The target is a bacterial Tox-MPTase3 domain-containing protein.

Target sequence: MKMSKTDIRKYPKLAYYVKVNLPQVVHVPAIVQALKKIANLNDVKLRDALIWGKGPQIKVTYLVDAYGEFSPNQQSNELRIDTSLVTDFEKGRGKRMARAGNVYLVGITLLHELTHWGDDQNGIDRPGEEGEEFEKLVYGKLLY

Starting nanobody sequence: EVQLVESGGGLVQAGGSLRLSCVASGIIVSESTLAWYRQPPGNERDWVATIDDEGTSYADSVKGRFTVSRDNAKNTLYLQMNSLEPEDTATYYCWDFDRDIWGQGTLVTVSS

Folding the sequences together gives this model.
Amino acid sequence: MKMSKTDIRKYPKLAYYVKVNLPQVVHVPAIVQALKKIANLNDVKLRDALIWGKGPQIKVTYLVDAYGEFSPNQQSNELRIDTSLVTDFEKGRGKRMARAGNVYLVGITLLHELTHWGDDQNGIDRPGEEGEEFEKLVYGKLLY
Amino acid sequence: EVQLVESGGGLVQAGGSLRLSCVASGIIVSESTLAWYRQPPGNERDWVATIDDEGTSYADSVKGRFTVSRDNAKNTLYLQMNSLEPEDTATYYCWDFDRDIWGQGTLVTVSS
């Protein structure tokens, strides 16, 4: 995943999380298995998606009634995340209780949108369903 | 070892100015992504400004009043604070993006 220099400067804690922490999910079998199953990502594509400076661009922007967004066909290499969610994360907020313990909503949201990106890379996208399947499989419930 | 040391905090009257310094060792300031944060008494730590090799960004609450800059020869990051308000009262920290390292902070108190 990658971010514009402007977004890195405005959301430096998120940028650090995406650079350093989010790629570590390749060592979490439950997440890897779910991403392979739901998003049809092989090991190479998954690693390339998560490496800082490769894969999809994260864009922090205002979203109406959504934490994250993905658009197939146009902007198909962009994962959008809501500004208020990121601002809460920058303040140390946005933890949720899940099956595997405490998780950050920004991480859940980005991995959710990555399922749509993964399916689009294979010529398939099922808006809203893949991300919900991923959250239920890994966290045991949908997280708000 | 990387170290960041803030200084220049103090008591200032509203409308006044103050310049904070963050002296770095173990990193090259001109090649780093560095940020200023502040923590008001009894509140969470808030982002203030970030500088990198291509530009700067500021929180809306400080735009036009605060300026981040650096002196590469002194390996030092600066925060110039103008038109200070009582709401700017906080402990100010510098932060290194690449290493997730904080300075010790310097207290700024703005009296009305």

All structures here are computed, and the effect of each mutation is inferred from a model's assessment of the predicted interface rather than measured.

## Round 1: Asp53Trp and Glu54Tyr

Two acidic residues in the binder's CDR2 loop become aromatic (numbering is sequential along each chain). In the starting design, which is the first template, both form salt bridges with target Lys5, and Glu54 also rests against it.

By the model, the variant is far less likely to bind, and the template stays. It has no reliable placement on the target, plausibly because two negative charges beside a lysine have given way to bulky, neutral rings.

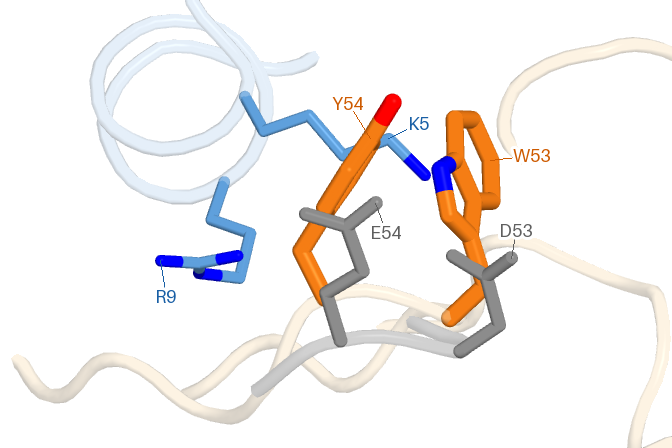
Asp53Trp and Glu54Tyr overlaid on the template's pose near target Lys5 and Arg9, with old side chains gray, new ones orange and target residues blue. Dashes in these pictures mark polar contacts in a single prediction; some don't hold up in repeat predictions, and the text doesn't count them.

## Round 2: Thr50Glu

Thr50, in CDR2, lies against target Arg9 and hydrogen bonds to its backbone. Glutamate is longer and negatively charged.

The predicted chance of binding hardly moves, so the mutation is not kept. Glu50 forms a salt bridge with Arg9 and the binder shifts. Its Phe97 gains contact with target Ile8 and Trp52, while its framework loses polar links to target Glu90 and Arg93. These gains and losses may cancel.

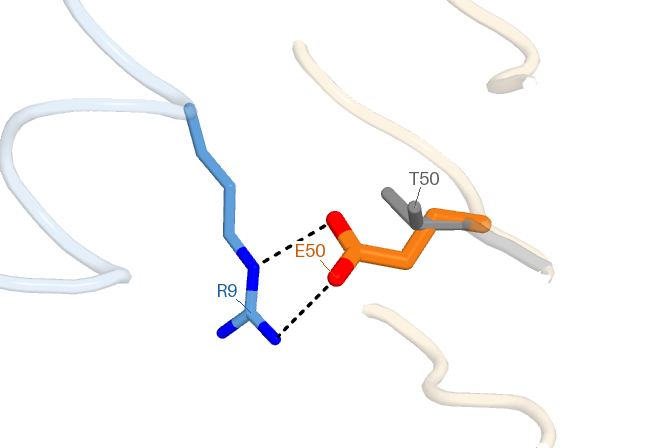
Thr50Glu beside target Arg9, with the old binder overlaid on the new pose.

## Round 3: Asp100Ala

Asp100, in CDR3, forms a salt bridge with target Lys13 and touches target Tyr16. Alanine leaves only a methyl group.

The model finds this design more likely to bind, and it becomes the template. Ala100 only grazes target Lys19, but the binder repositions. Its Phe97 reaches target Ile8 and makes a backbone hydrogen bond to Lys19, and its Ser57 bonds to the backbone of target Arg9, while some framework contacts go. The aspartate may have favored a poorer fit despite its salt bridge.

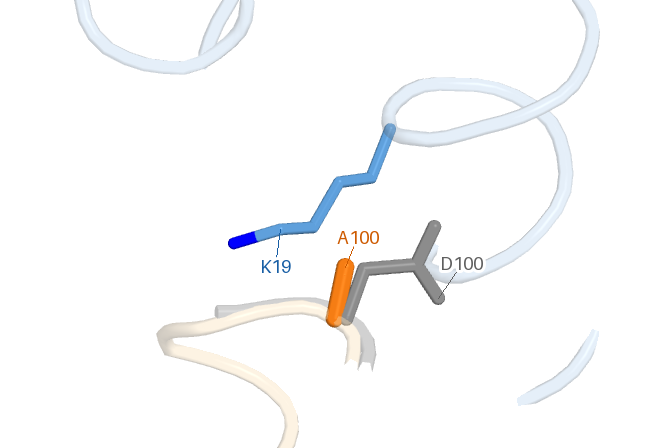
Asp100Ala near target Lys19, with the old binder overlaid on the new pose.

## Round 4: Ser57Arg

Ser57, in CDR2, sits against target Arg9 and hydrogen bonds to its backbone. Arginine adds length and positive charge.

Binding becomes much less likely in the model, and serine stays. No dependable pose emerges. A large cation probably suits this spot poorly, beside target Arg9 and Lys10.

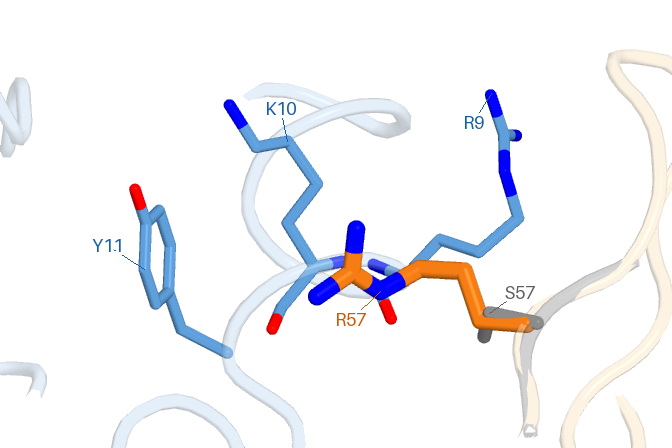
Ser57Arg overlaid on the template's pose, with target Arg9, Lys10 and Tyr11.

## Round 5: Glu54Val and Phe97Leu

Binder Glu54 touches target Lys5. Phe97, in CDR3, nestles among target Ile8, Ala15, Lys19 and Trp52, and its backbone hydrogen bonds to Lys19.

This pair is predicted to be far less likely to bind and is dropped. The model cannot place it with confidence. Leucine may fill the ring's site poorly, and valine removes a charge near a lysine, but the two effects cannot be separated.

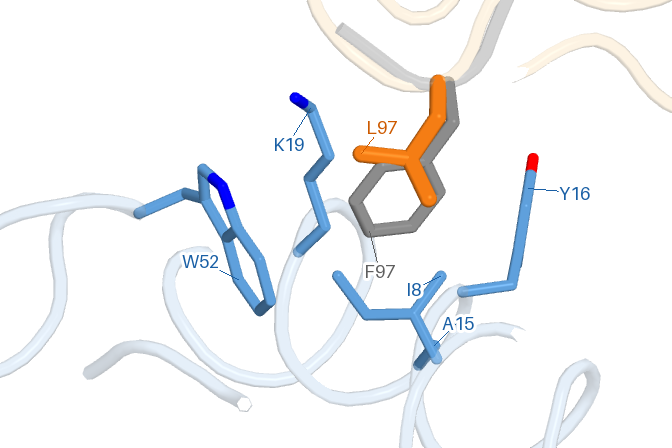
Phe97Leu overlaid on the template's pose among target Ile8, Ala15, Tyr16, Lys19 and Trp52.

## Round 6: Ile28Leu and Thr56Ile

Ile28, in CDR1, has no consistent contact with the target, and Thr56, in CDR2, only brushes target Arg9.

The model rates the variant less likely to bind, leaving the template unchanged. The new residues engage the target as little as the old ones, although binder Asp52 loses its packing against Arg9. The contacts do not clearly explain the decline.

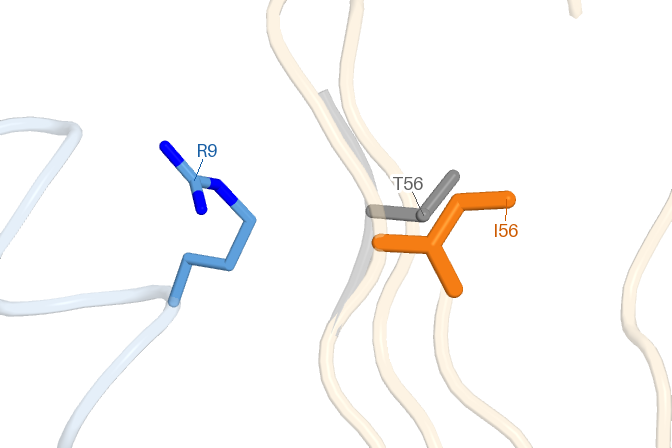
Thr56Ile beside target Arg9.

## Round 7: Thr33Ile and Thr50Ile

Thr33, in CDR1, just reaches target Ile8, while binder Thr50 lies against target Arg9. Isoleucine keeps threonine's branched shape but is larger and nonpolar.

Together the mutations make binding more likely by the model, and both enter the template. Ile33 now packs against Ile8, Ile50 stays against Arg9, and binder Asp46 gains a salt bridge with target Lys13. Better hydrophobic contact is a reasonable explanation, since even arginine offers a nonpolar stem, though neither mutation can be credited alone.

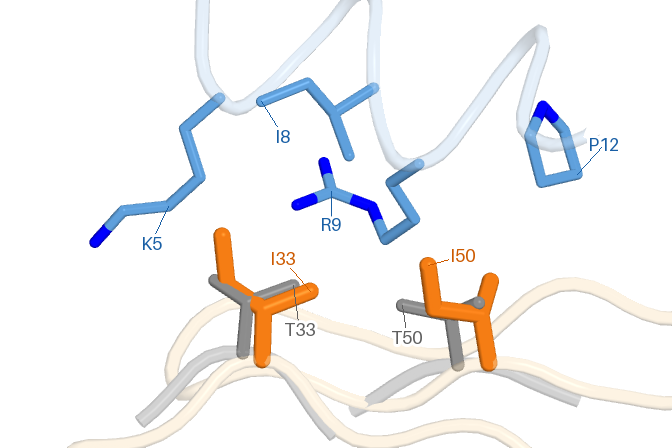
Thr33Ile and Thr50Ile with target Lys5, Ile8, Arg9 and Pro12.

## Round 8: Thr56Tyr

Binder Thr56, still in glancing contact with target Arg9, becomes a large aromatic residue.

The design is about as likely to bind as before, according to the model, and is not adopted. Tyr56 also only skims Arg9, while binder Ile50 adds contact with target Pro12. The ring seems to find little to hold.

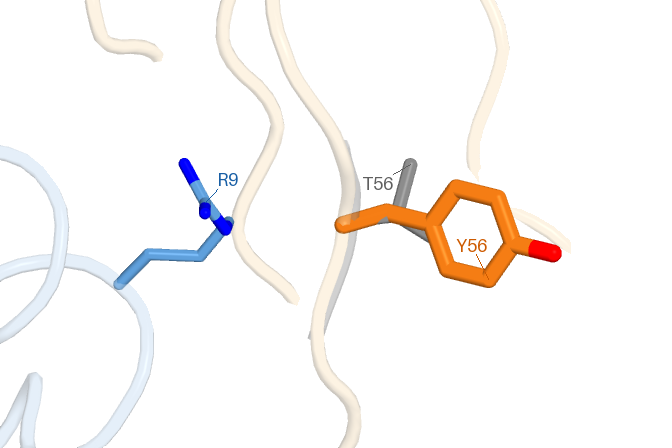
Thr56Tyr beside target Arg9.

## Round 9: Ile50Thr and Thr56Ile

Binder Ile50, which rests on target Arg9, returns to threonine. Binder Thr56, at the fringe of the same arginine, becomes isoleucine.

The model judges binding far less likely, so the template holds. Thr50 touches Arg9 and hydrogen bonds to its backbone, and Ile56 remains marginal. Salt bridges from binder Asp46 to target Lys13 and from binder Glu54 to Arg9 disappear. The hydrogen bond may be a poor substitute for nonpolar bulk, but Thr56Ile was also part of the decline in round 6.

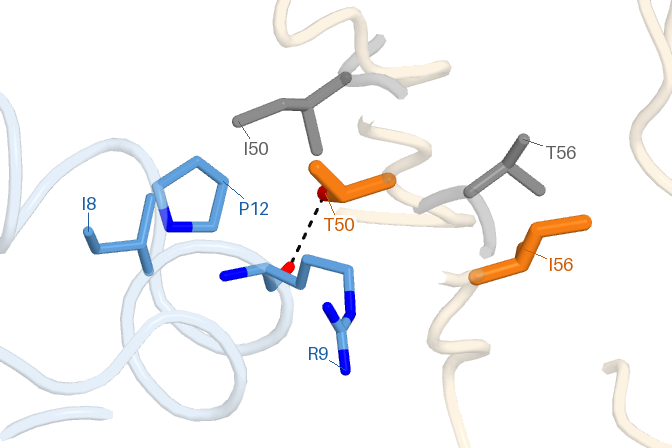
Ile50Thr and Thr56Ile with target Ile8, Arg9 and Pro12.

## Round 10: Glu54Asn and Asp98Tyr

In this template, binder Glu54 forms a salt bridge with target Arg9. Asp98, in CDR3, hydrogen bonds through its backbone to target Lys19.

With both acids replaced, the design is much less likely to bind by the model and is set aside. Its pose is too uncertain to read. Losing two negative charges against a basic surface is a plausible cause, though the tyrosine's bulk could also matter.

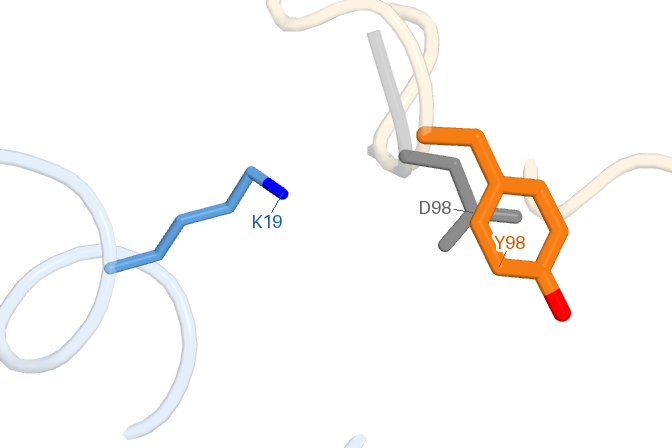
Asp98Tyr overlaid on the template's pose near target Lys19.

## Round 11: Gly55Phe and Thr56His

These CDR2 neighbors each make only slight contact with target Arg9, and both acquire rings.

The variant comes out less likely to bind in the model and is not kept. Phe55 leans on Arg9, while His56 has no stable contact. Binder Ile50 loses Arg9, and although salt bridges appear elsewhere, the one between binder Asp53 and target Lys5 breaks. Replacing a flexible glycine may disturb how the loop sits.

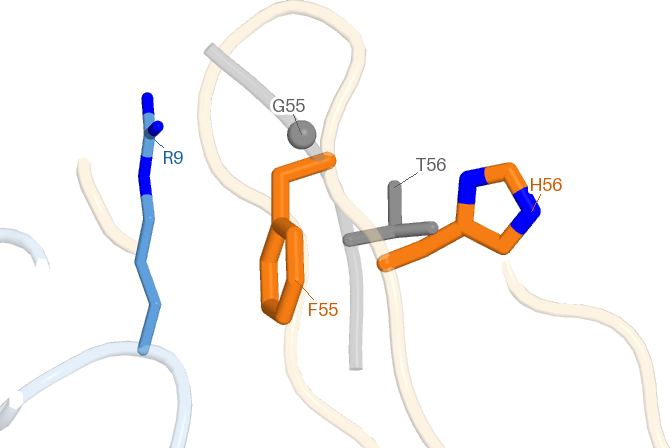
Gly55Phe and Thr56His beside target Arg9.

## Round 12: Ile33Met and Asp98Gln

Binder Ile33 packs against target Ile8, and the backbone of binder Asp98 bonds to target Lys19.

Binding is predicted to be less likely, and the template stands. Met33 reaches target Lys5 as well as Ile8, and Gln98 keeps the backbone bond, but binder Asp46 loses its salt bridge with target Lys13. Methionine's flexibility or the missing charge may outweigh the added reach.

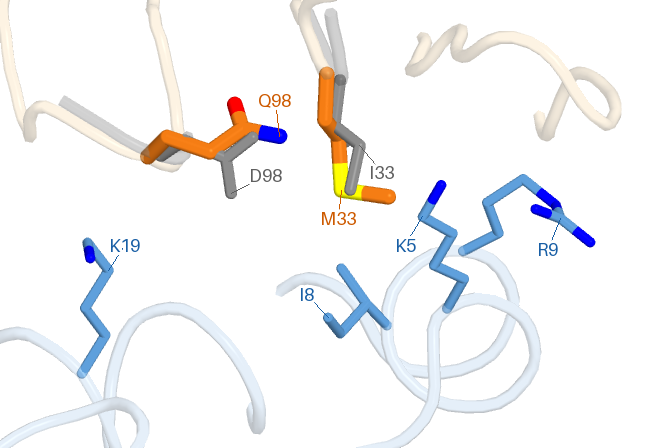
Ile33Met and Asp98Gln with target Lys5, Ile8, Arg9 and Lys19.

## Round 13: Ala35Ile and Thr56Tyr

Ala35, in CDR1, makes no lasting contact with the target, and binder Thr56 grazes target Arg9.

This design is more likely to bind, by the model, and becomes the template. Ile35 has no regular target contact either, and Tyr56 stays peripheral. Binder Ile50 gains contact with target Ile8, while the salt bridges of binder Asp46 and Glu54 are lost. Since Thr56Tyr alone changed little in round 8, Ile35 appears to make the difference, alone or together with the tyrosine. It may act indirectly by bracing the binder's own side chains.

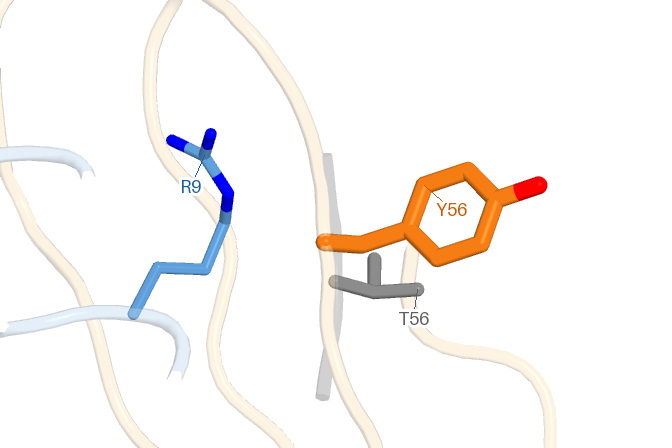
Thr56Tyr next to target Arg9.

## Round 14: Asp52Gly and Ser57Arg

Asp52, in CDR2, lies against target Lys5 and Arg9 and forms a salt bridge with the latter. Binder Ser57 also touches Arg9.

The model considers the pair far less likely to bind, and neither is retained. Gly52 has no stable contact, while Arg57 lies along target Lys10 and hydrogen bonds to its backbone. The lost salt bridge probably hurts, but Ser57Arg alone was very damaging in round 4 and could account for the result.

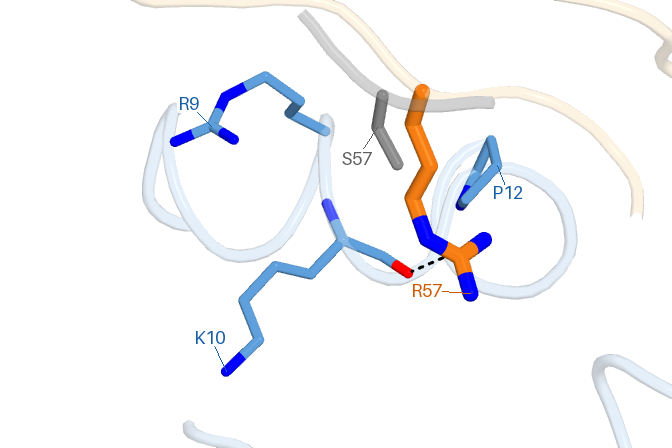
Ser57Arg with target Arg9, Lys10 and Pro12.

## Round 15: Ile50Tyr and Phe97His

Binder Ile50 now spans target Ile8, Arg9 and Pro12. Binder Phe97 still sits among target Ile8, Ala15, Lys19 and Trp52.

The mutations leave the design less likely to bind in the model, so the template is unchanged. His97 keeps all of phenylalanine's partners, but Tyr50 touches only Ile8 and Arg9, and binder Asp52 no longer packs against Arg9. More polar side chains may suit these largely nonpolar sites less well, even when the contacts look similar.

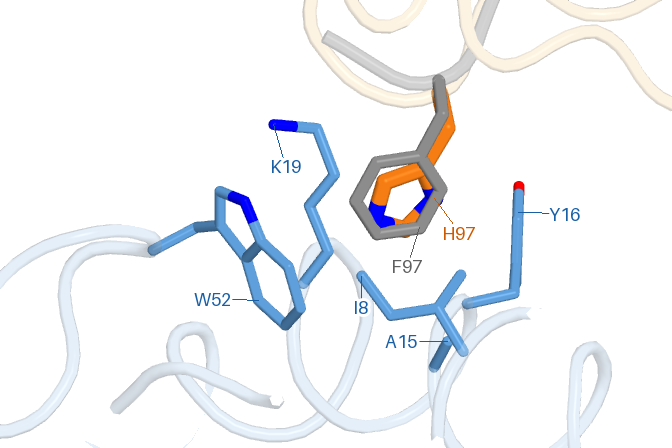
Phe97His among target Ile8, Ala15, Tyr16, Lys19 and Trp52.

## Round 16: Ile50Thr and Arg99Asn

Binder Ile50 covers target Ile8, Arg9 and Pro12, whereas Arg99, in CDR3, has no persistent target contact.

By the model, binding is much less likely, and the variant is discarded. Thr50 merely brushes Pro12, and Asn99 finds no steady partner, although binder Glu54 gains a salt bridge with target Lys5. Lost packing at position 50 is the likeliest cause, but an effect of Asn99 on its loop cannot be excluded.

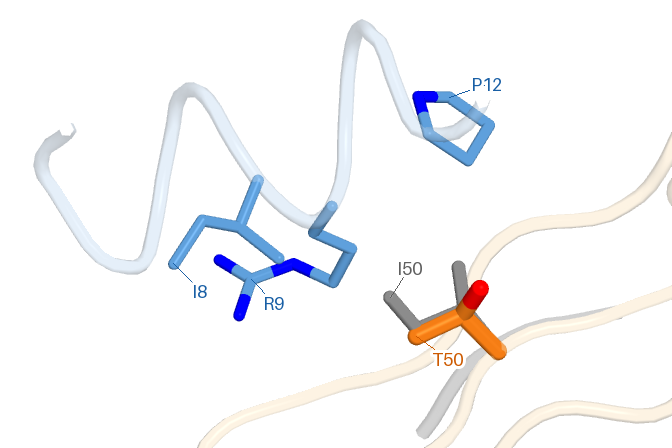
Ile50Thr with target Ile8, Arg9 and Pro12.

## The final design

The best design is the template from round 13, carrying Thr33Ile, Ala35Ile, Thr50Ile, Thr56Tyr and Asp100Ala. The model is confident in its interface and finds it far more likely to bind than the starting nanobody.

Final sequence: EVQLVESGGGLVQAGGSLRLSCVASGIIVSESILIWYRQPPGNERDWVAIIDDEGYSYADSVKGRFTVSRDNAKNTLYLQMNSLEPEDTATYYCWDFDRAIWGQGTLVTVSS

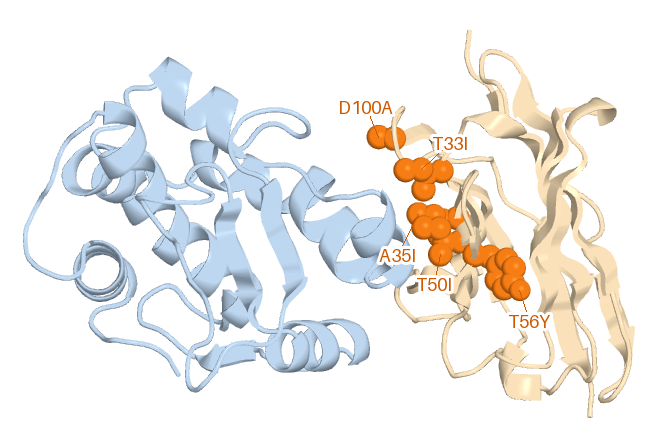
The final complex, with the target pale blue, the binder pale orange and the side chains that differ from the start as orange spheres.

## What this target wants

The predictions favor a binder that covers the target's nonpolar helical surface and sets acids beside its basic residues. Binder Ile33 and Ile50 supply branched hydrophobic side chains for the patch formed by target Ile8, Arg9 and Pro12. Binder Phe97 places a nonpolar ring among target Ile8, Ala15, Lys19 and Trp52. Binder Trp47 rests on target Pro12, and binder Trp95 and Trp102 on target Tyr16, though these tryptophans were never varied.

Around this core, binder Asp52 pairs with target Arg9 and binder Asp53 with target Lys5, while Ser57 provides a small, neutral neighbor for that arginine. Every variant replacing an acid at binder position 52, 53, 54 or 98 fares worse, although each carries two mutations. Acids are not favored everywhere, since the model prefers alanine at binder position 100. It also favors isoleucine at position 35, tested alongside Tyr56, without any steady contact of its own.

The clearest thing to avoid, by these predictions, is arginine at binder position 57. Paired mutations also argue against returning Ile50 to threonine, exchanging Phe97 for leucine or histidine, and putting aromatic rings at positions 53 to 55.